# Tuning a nanobody against the cold shock-like protein CspA

The target, CspA from Alphaproteobacteria: MTTGTVKWFNRVKGYGFLKPDGSDDDVFVHISAVEKAGLRSLLDGQKVSFETIKGEDGRVSAEDLKVEDDASKVEDDASSETPAKDEKAPESKDEEVKEDSEEESKE

The starting nanobody (VHH): QVQLVESGGGSVQAGGSLRLSCAASGNTFSLVDVGWFRQGPGKEREGVASIDRYVGDTYYTDSVKGRFTISQDNAKNTIYLQMNSLKPEDTAMYFCAGANYPQDYDINAADYSYWGRGTQVTVSS

Folding the sequences together gives this model.
Amino acid sequence: MTTGTVKWFNRVKGYGFLKPDGSDDDVFVHISAVEKAGLRSLLDGQKVSFETIKGEDGRVSAEDLKVEDDASKVEDDASSETPAKDEKAPESKDEEVKEDSEEESKE
Amino acid sequence: QVQLVESGGGSVQAGGSLRLSCAASGNTFSLVDVGWFRQGPGKEREGVASIDRYVGDTYYTDSVKGRFTISQDNAKNTIYLQMNSLKPEDTAMYFCAGANYPQDYDINAADYSYWGRGTQVTVSS
Repeated sequence: MTTGTVKWFNRVKGYGFLKPDGSDDDVFVHISAVEKAGLRSLLDGQKVSFETIKGEDGRVSAEDLKVEDDASKVEDDASSETPAKDEKAPESKDEEVKEDSEEESKE
Repeated sequence: QVQLVESGGGSVQAGGSLRLSCAASGNTFSLVDVGWFRQGPGKEREGVASIDRYVGDTYYTDSVKGRFTISQDNAKNTIYLQMNSLKPEDTAMYFCAGANYPQDYDINAADYSYWGRGTQVTVSS
């Protein structure tokens, strides 16, 4: 597990880079990893944790991404939707049963 | 620190072809976009073509579409500009430039941080 910060992320292009703590070697992040974390995008400077993997083409990428707990990140996650109104993203959850959520446990 | 070195310039008759190369060295991991610019005699520098090194998107200014092709060889950290059907108005100093952020639609010199010294292309009529 590696921690770091978001260097930048471009949602239109579908990728960005993370800066691992203590290293200058940036790590590529694809939008699919961001979506798996329940997010629509990443913000420059967000603190994150992730695993790195080498793909078959030799590219080193992030997976198992998580935004570290800071007030701003929590707000983004928590329905911060101040939404403008409705973006009812709600339905998206519907296919992902996890919102049942609590997961206290499924174990 | 990224260094960019252009080569492949020269003189050619109208209708001819040249292939420019831009060799990148140094810390190229964060070199996300490479573009070619040109500056003709008495003219402002203008964008010609660009390529995103990670997703492969390309963009061309209208005056070269269909005649120029930008491509890359990541194993050699080299970006190419194949210039076909050259015209006298293509005469210019051609510069390779690199950016740490992707470019979406136009090729604006202010968005590029690394620049080569240029290679001259001269097309005679």

The site lay mostly on the target's strands, where the aromatic residues Trp8, Tyr15, Phe17 and Phe28 were bordered by charged ones, including Lys7, Lys13, Asp26, Asp44 and Arg59. The nanobody met it with all three binding loops, CDR1 to CDR3. Numbering is sequential along each chain and follows no antibody scheme. All structures and outcomes here are computed predictions, not measurements.

## Round 1

The binder's CDR2 received tryptophan in place of both Asp52 and Asp57. Asp52 had hydrogen-bonded to the target's Tyr15, and Asp57 had formed a salt bridge with its Lys13. Predicted binding was weaker, and the variant could not be placed reliably on the target. Two bulky rings were probably poor substitutes for small, polar partners.

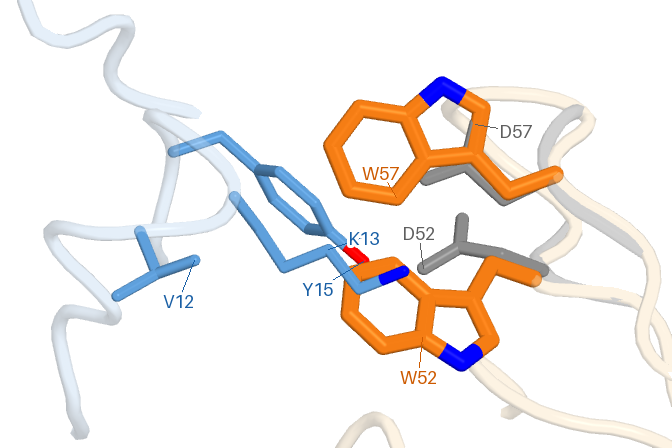
Tryptophan in place of Asp52 and Asp57, overlaid on the earlier pose near target Lys13 and Tyr15, with old side chains gray, new ones orange and target residues blue. Only one of the repeated predictions is pictured each time, with dashes for its possible hydrogen bonds; the text counts only contacts that most of the models share.

## Round 2

This round put arginine in place of Phe29, glutamine in place of Ser30 and leucine in place of Pro102. Phe29, in CDR1, had rested against target Phe17 and Asp26, and Pro102, in CDR3, against Trp8, Asn10 and Lys13. Ser30 had no regular partner. The variant scored below the starting design and had no dependable pose. Disturbed packing in either loop could have been responsible.

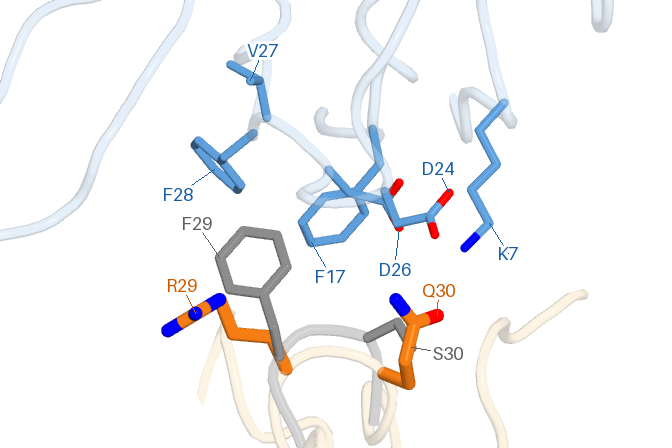
Arginine in place of Phe29 and glutamine in place of Ser30, overlaid on the earlier pose near target Phe17 and Asp26.

## Round 3

The mutations were glycine in place of the unengaged Ser30 and threonine in place of Val55, a CDR2 residue lying against target Tyr15. The result was a predicted gain, and both were kept. Thr55 still met Tyr15, Gly30 grazed Phe17, and the binder's Phe29 now reached target Arg59. Glycine may have let CDR1 settle differently, though neither mutation was tested alone.

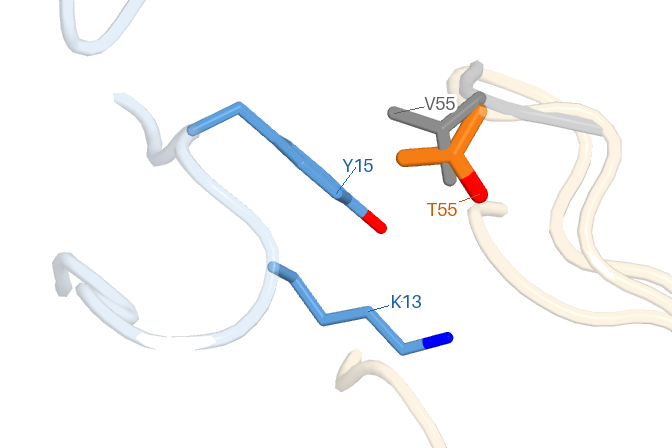
Threonine in place of Val55 near target Lys13 and Tyr15, with the old binder overlaid on the new pose.

## Round 4

Glutamate went in place of both Asp33 and Asn100, and arginine in place of Tyr101. Asp33 had no lasting contact. In CDR3, Asn100 had made a backbone hydrogen bond to target Trp8, and Tyr101 had leaned on the same residue.

The modelled interface improved, and all three mutations were carried forward. In a shifted pose, both Trp8 contacts survived, while Glu100 formed a salt bridge with target Lys7 and Arg101 another with Asp44. Glu33 stayed unengaged, so the complementary charges in CDR3 seemed the likeliest explanation.

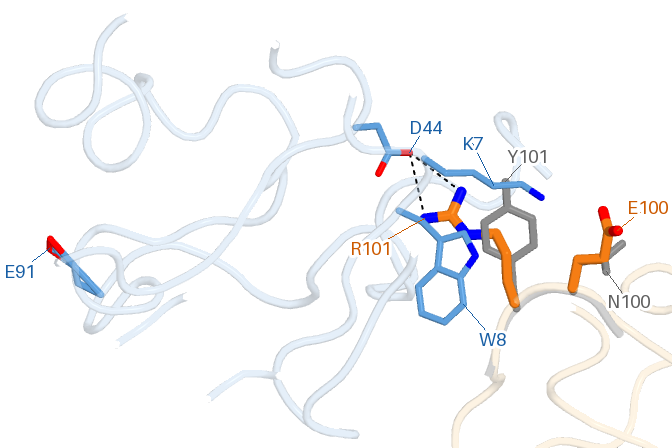
Glutamate in place of Asn100 and arginine in place of Tyr101, with target Lys7, Trp8 and Asp44.

## Round 5

The binder took glutamate in place of Asp52, glycine in place of Glu100 and arginine in place of Asn108. Asp52 had bonded to target Tyr15 and Glu100 to Lys7 and Trp8, while Asn108 had no steady partner.

The combination was computed to be unfavorable. The pose moved, and Gly100 kept the backbone bond but lost the Lys7 bridge. Glu52 retained Tyr15 and paired with target Lys13, which also hydrogen-bonded to the binder's Tyr59. These additions apparently fell short of replacing the lost bridge.

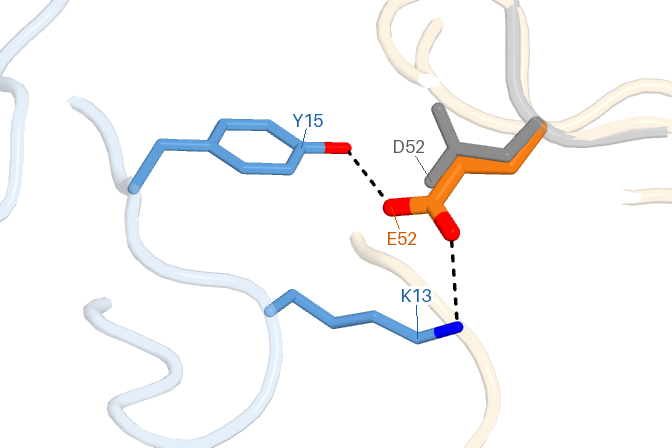
Glutamate in place of Asp52 near target Lys13 and Tyr15, with the old binder overlaid on the new pose.

## Round 6

Valine returned in place of Thr55, beside target Tyr15, and glycine went in place of Glu100, the partner of target Lys7. Predicted binding was much weaker. In the altered pose, Val55 still met Tyr15 and Gly100 still bonded to Trp8, but the salt bridge was gone. That loss probably mattered, perhaps along with glycine's extra flexibility or the missing threonine hydroxyl.

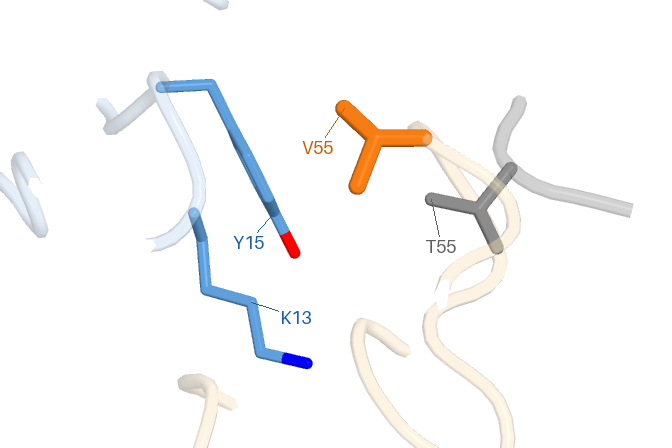
Valine in place of Thr55, with target Lys13 and Tyr15.

## Round 7

CDR2 received glutamine in place of Thr55 and methionine in place of Asp57, changing the partners of target Tyr15 and Lys13 respectively. The variant scored far below the best design so far. Gln55 kept Tyr15 and hydrogen-bonded to the Lys13 backbone, but neutral Met57 only brushed that lysine. The binder's Glu100 also lost its bridge to Lys7. The new hydrogen bond was probably poor compensation for the broken charge pairs.

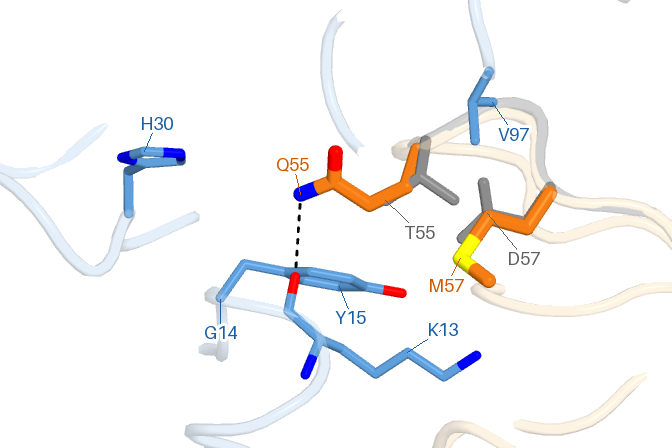
Glutamine in place of Thr55 and methionine in place of Asp57 near target Lys13 and Tyr15, with the old binder overlaid on the new pose.

## Round 8

Asparagine went in place of Phe29, which by now touched target Phe17, Asp26, Val27, Phe28 and Arg59, and phenylalanine in place of Pro102, which touched Trp8, Asn10 and Lys13.

A large predicted loss followed. Asn29 only hydrogen-bonded to the Asp26 backbone, and Phe102 met only Lys13. The binder shifted, gaining a bridge from its Asp52 to Lys13 and a backbone hydrogen bond between its Arg53 and Arg59, but bringing its Glu100 near the similarly charged Asp26. Lost packing and repulsion plausibly outweighed the new bonds.

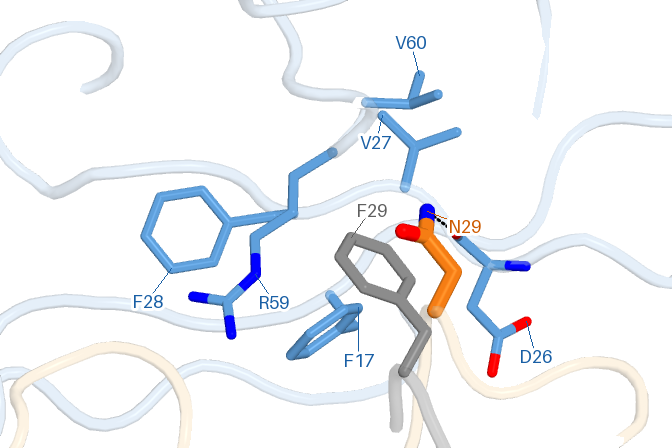
Asparagine in place of Phe29, with target Phe17, Asp26, Val27, Phe28 and Arg59.

## Round 9

The mutations were glutamate in place of Phe29, tryptophan in place of Gln103 and tyrosine in place of Asp111. Phe29 had covered the patch around target Phe17, Gln103 had skimmed Lys13, and Asp111 had no regular contact. The modelled interface deteriorated sharply, leaving no trustworthy pose. A carboxylate likely suited neither the nonpolar patch nor nearby Asp26, although the other mutations may have contributed.

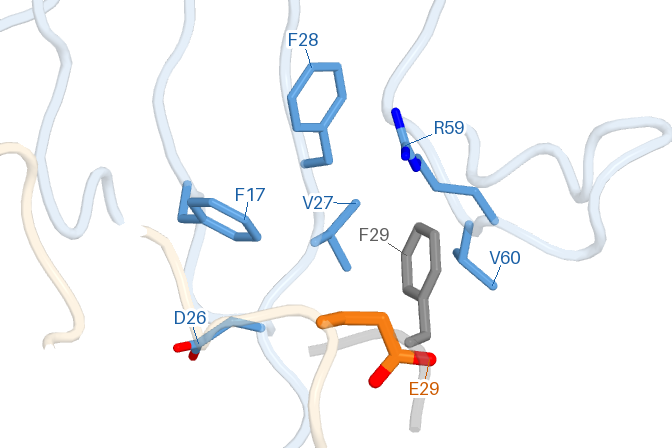
Glutamate in place of Phe29, with target Phe17, Asp26, Phe28 and Arg59.

## Round 10

This round put leucine in place of Gly30, proline in place of Val32 and glutamate in place of Arg101. On the target, Gly30 had grazed Phe17, Val32 had touched Trp8, Tyr15 and Phe17, and Arg101 had engaged Trp8 and Asp44.

The set was computed to be strongly unfavorable. With the pose changed, Leu30 met Asp26, Pro32 kept Trp8 and Tyr15, and Glu101 kept only Trp8. Reversing the charge that had paired with Asp44 was one probable cause.

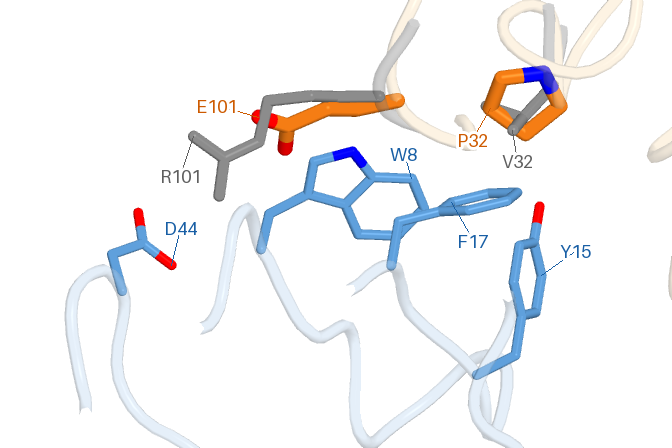
Proline in place of Val32 and glutamate in place of Arg101, with target Trp8, Tyr15, Phe17 and Asp44.

## Round 11

Arginine was tried alone in place of Asn108, a CDR3 residue without a steady target partner. Predicted binding was essentially unchanged, and the mutation was not kept. Arg108 found no partner either, although the binder's Asp52 and Thr55 gained contacts with target Lys13. This suggested that the loss in round 5 came from the other mutations.

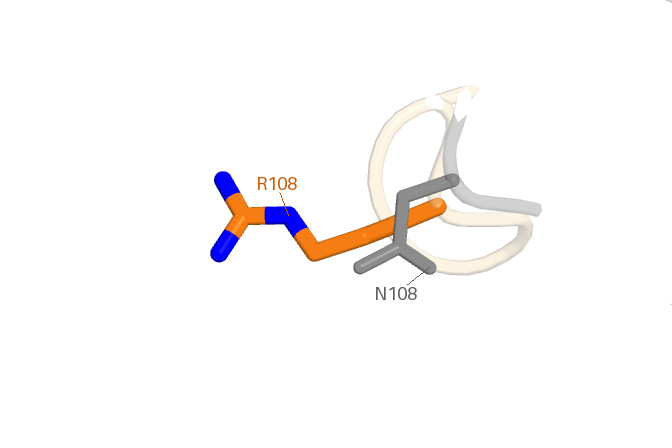
Arginine in place of Asn108, with no target residue near enough to draw.

## Round 12

Glutamate went in place of Pro102, which had nestled against target Trp8, Asn10 and Lys13. This single mutation brought a large predicted loss, and no reliable pose emerged. A nearby lysine was evidently not enough to make an acid welcome. Proline's ring may have supplied both close packing and a constraint on the shape of CDR3.

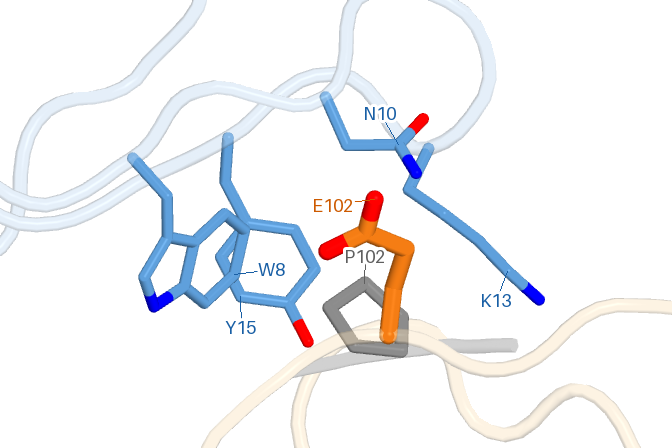
Glutamate in place of Pro102, overlaid on the earlier pose near target Trp8, Asn10 and Lys13.

## Round 13

The binder took valine in place of Thr55, glycine in place of Glu100 and tyrosine in place of Arg101. Thr55 had touched target Tyr15, while the other two had contacted Trp8 and bridged to Lys7 and Asp44. The variant scored far below the best design so far and could not be positioned with confidence. Removing both of these CDR3 charges was the likeliest reason.

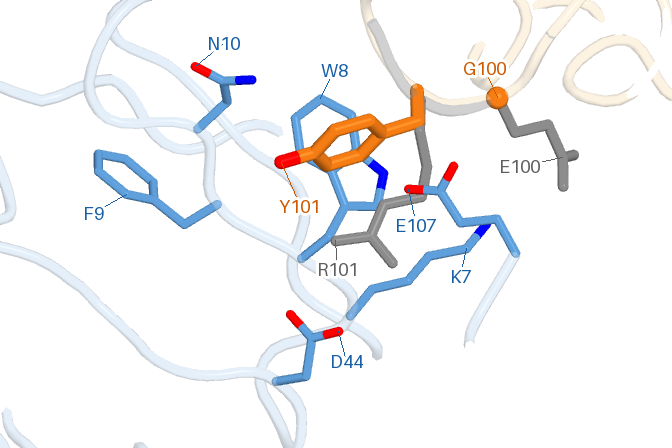
Glycine in place of Glu100 and tyrosine in place of Arg101, overlaid on the earlier pose near target Lys7, Trp8 and Asp44.

## Round 14

CDR1 received alanine in place of Val32, which had sat against target Trp8, Tyr15 and Phe17. Predicted binding was stronger, and the mutation was kept. Ala32 retained Trp8 and Tyr15 but gave up Phe17, the pose shifted, and the binder's Thr55 came against target Lys13. The contacts alone did not explain the gain, but a smaller side chain may have let the surrounding loops seat better.

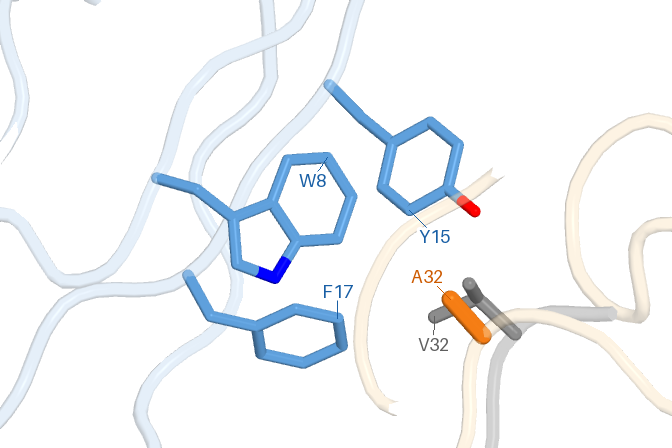
Alanine in place of Val32, with target Trp8, Tyr15 and Phe17.

## Round 15

Glutamate went in place of Ala110, a CDR3 residue with no lasting target contact. The variant scored about level with the best design so far and was set aside. Although the pose moved, Glu110 stayed unengaged, which probably explained why its charge mattered little.

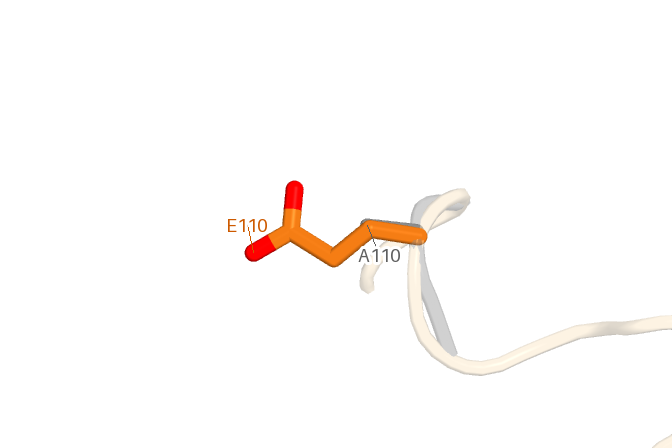
Glutamate in place of Ala110, with the old binder overlaid on the new pose and no target residue near enough to draw.

## Round 16

The mutations were aspartate in place of Asn27 and leucine in place of Arg101. Asn27 had skimmed target Asp24 and Asp25. Arg101 had lain against Trp8, bridged to Asp44 and, by now, hydrogen-bonded to the Lys7 backbone.

The modelled interface deteriorated greatly. In a shifted pose, Leu101 kept only the Trp8 packing, and Asp27 had no steady contact. Leucine could not reproduce arginine's polar bonds, and the target's acidic loop may also have repelled Asp27.

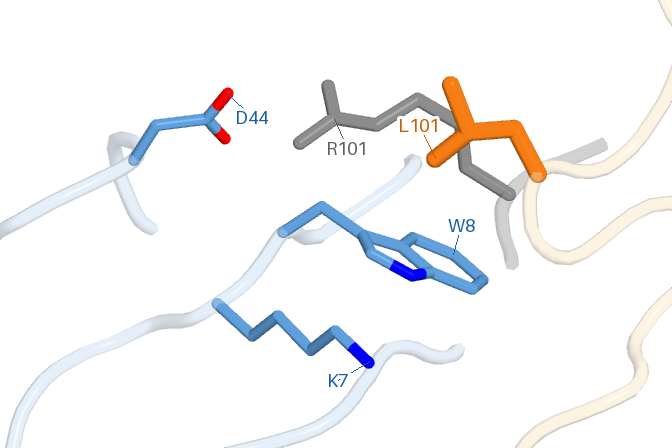
Leucine in place of Arg101, with target Lys7, Trp8 and Asp44.

## Round 17

Proline went in place of Ala32, beside target Trp8 and Tyr15, and threonine in place of Asp57, the salt-bridge partner of target Lys13. Predicted binding was far weaker. Pro32 kept both aromatic contacts as the pose moved, but Thr57 scarcely reached Lys13. That lysine paired with the binder's Asp52 and lost touch with Thr55. Either the missing Asp57 charge or proline's backbone constraint could have been the cause.

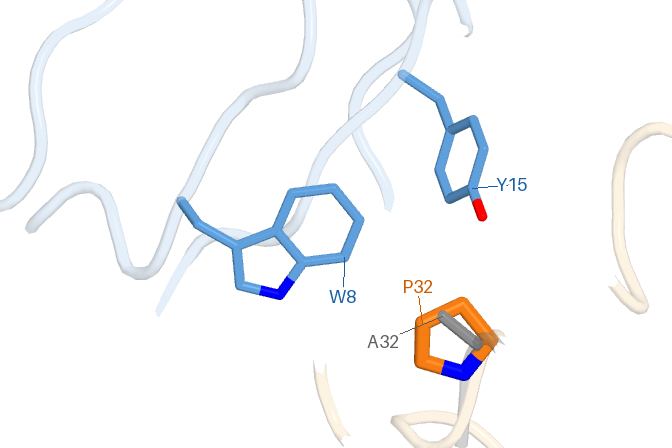
Proline in place of Ala32 near target Trp8 and Tyr15, with the old binder overlaid on the new pose.

## Round 18

This round put aspartate in place of Phe29 and histidine in place of Glu100. Phe29 had spanned target Phe17, Asp26, Val27, Phe28, Arg59 and Val60, and Glu100 had bridged to Lys7. The pair was computed to be highly unfavorable. The binder shifted, Asp29 merely grazed Phe17, and His100 kept only the backbone bond to Trp8. The loss of broad packing and of a charge pair probably both counted.

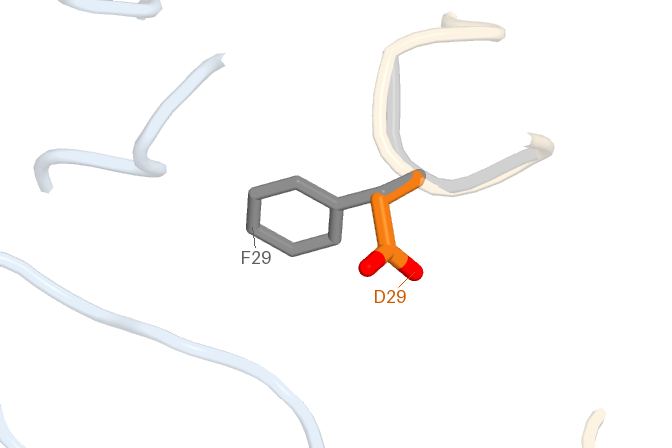
Aspartate in place of Phe29, with the old binder overlaid on the new pose and no target residue near enough to draw.

## Round 19

Glutamate was again put in place of Pro102, now in the design carrying Ala32, where the proline still touched target Trp8, Asn10 and Lys13. The predicted loss was large. In a shifted pose, Glu102 lay against Trp8 and Lys13 and hydrogen-bonded to Asn10. These contacts did not account for the result, which hinted that proline's control of loop shape mattered.

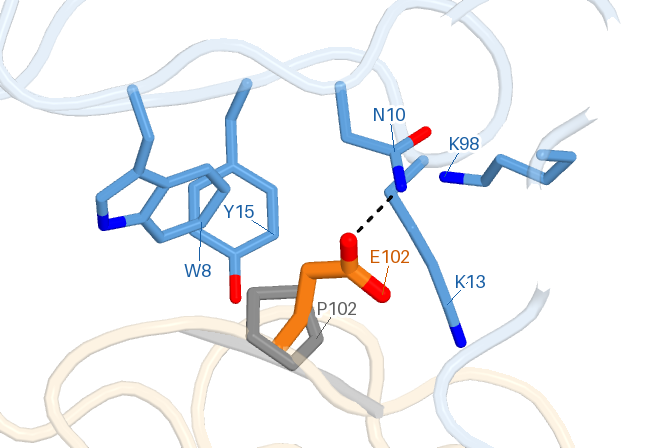
Glutamate in place of Pro102 near target Trp8, Asn10 and Lys13, with the old binder overlaid on the new pose.

## The final design

The best design overall came from round 14: QVQLVESGGGSVQAGGSLRLSCAASGNTFGLAEVGWFRQGPGKEREGVASIDRYTGDTYYTDSVKGRFTISQDNAKNTIYLQMNSLKPEDTAMYFCAGAERPQDYDINAADYSYWGRGTQVTVSS

It carried glycine in place of Ser30, alanine in place of Val32, glutamate in place of Asp33 and Asn100, threonine in place of Val55 and arginine in place of Tyr101. It scored far above the start, and its interface was predicted with moderate confidence.

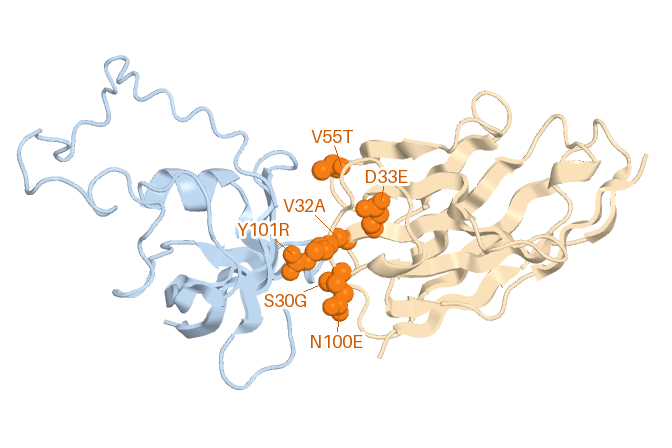
The whole final complex, with the target pale blue, the binder pale orange and side chains that differ from the start as orange spheres.

## What this target wants from a binder

The predictions favored nonpolar packing across the target's aromatic face. The binder's Phe29 covered the patch around target Phe17 and Phe28, joined by Tyr54, which was never mutated. At binder position 32, facing Trp8 and Tyr15, small alanine was preferred to valine. Position 102 favored proline against Trp8, Asn10 and Lys13.

Around that face, the predictions favored complementary charges: binder Asp57 with target Lys13, Glu100 with Lys7, and Arg101 with Asp44, the arginine also lying against Trp8. The binder's Asp52 and Thr55 supplied small, polar partners for Tyr15. Most of these preferences were inferred from combined mutations, and only those at positions 32 and 102 were isolated.

The predictions argued against polar or charged replacements for Phe29, any tested replacement for Pro102, paired tryptophans at 52 and 57, and removing the charges at 57, 100 or 101. Proline at 32 appeared only in variants with much weaker predicted binding, and adding charge at 108 or 110, which had no target partner, brought no predicted gain.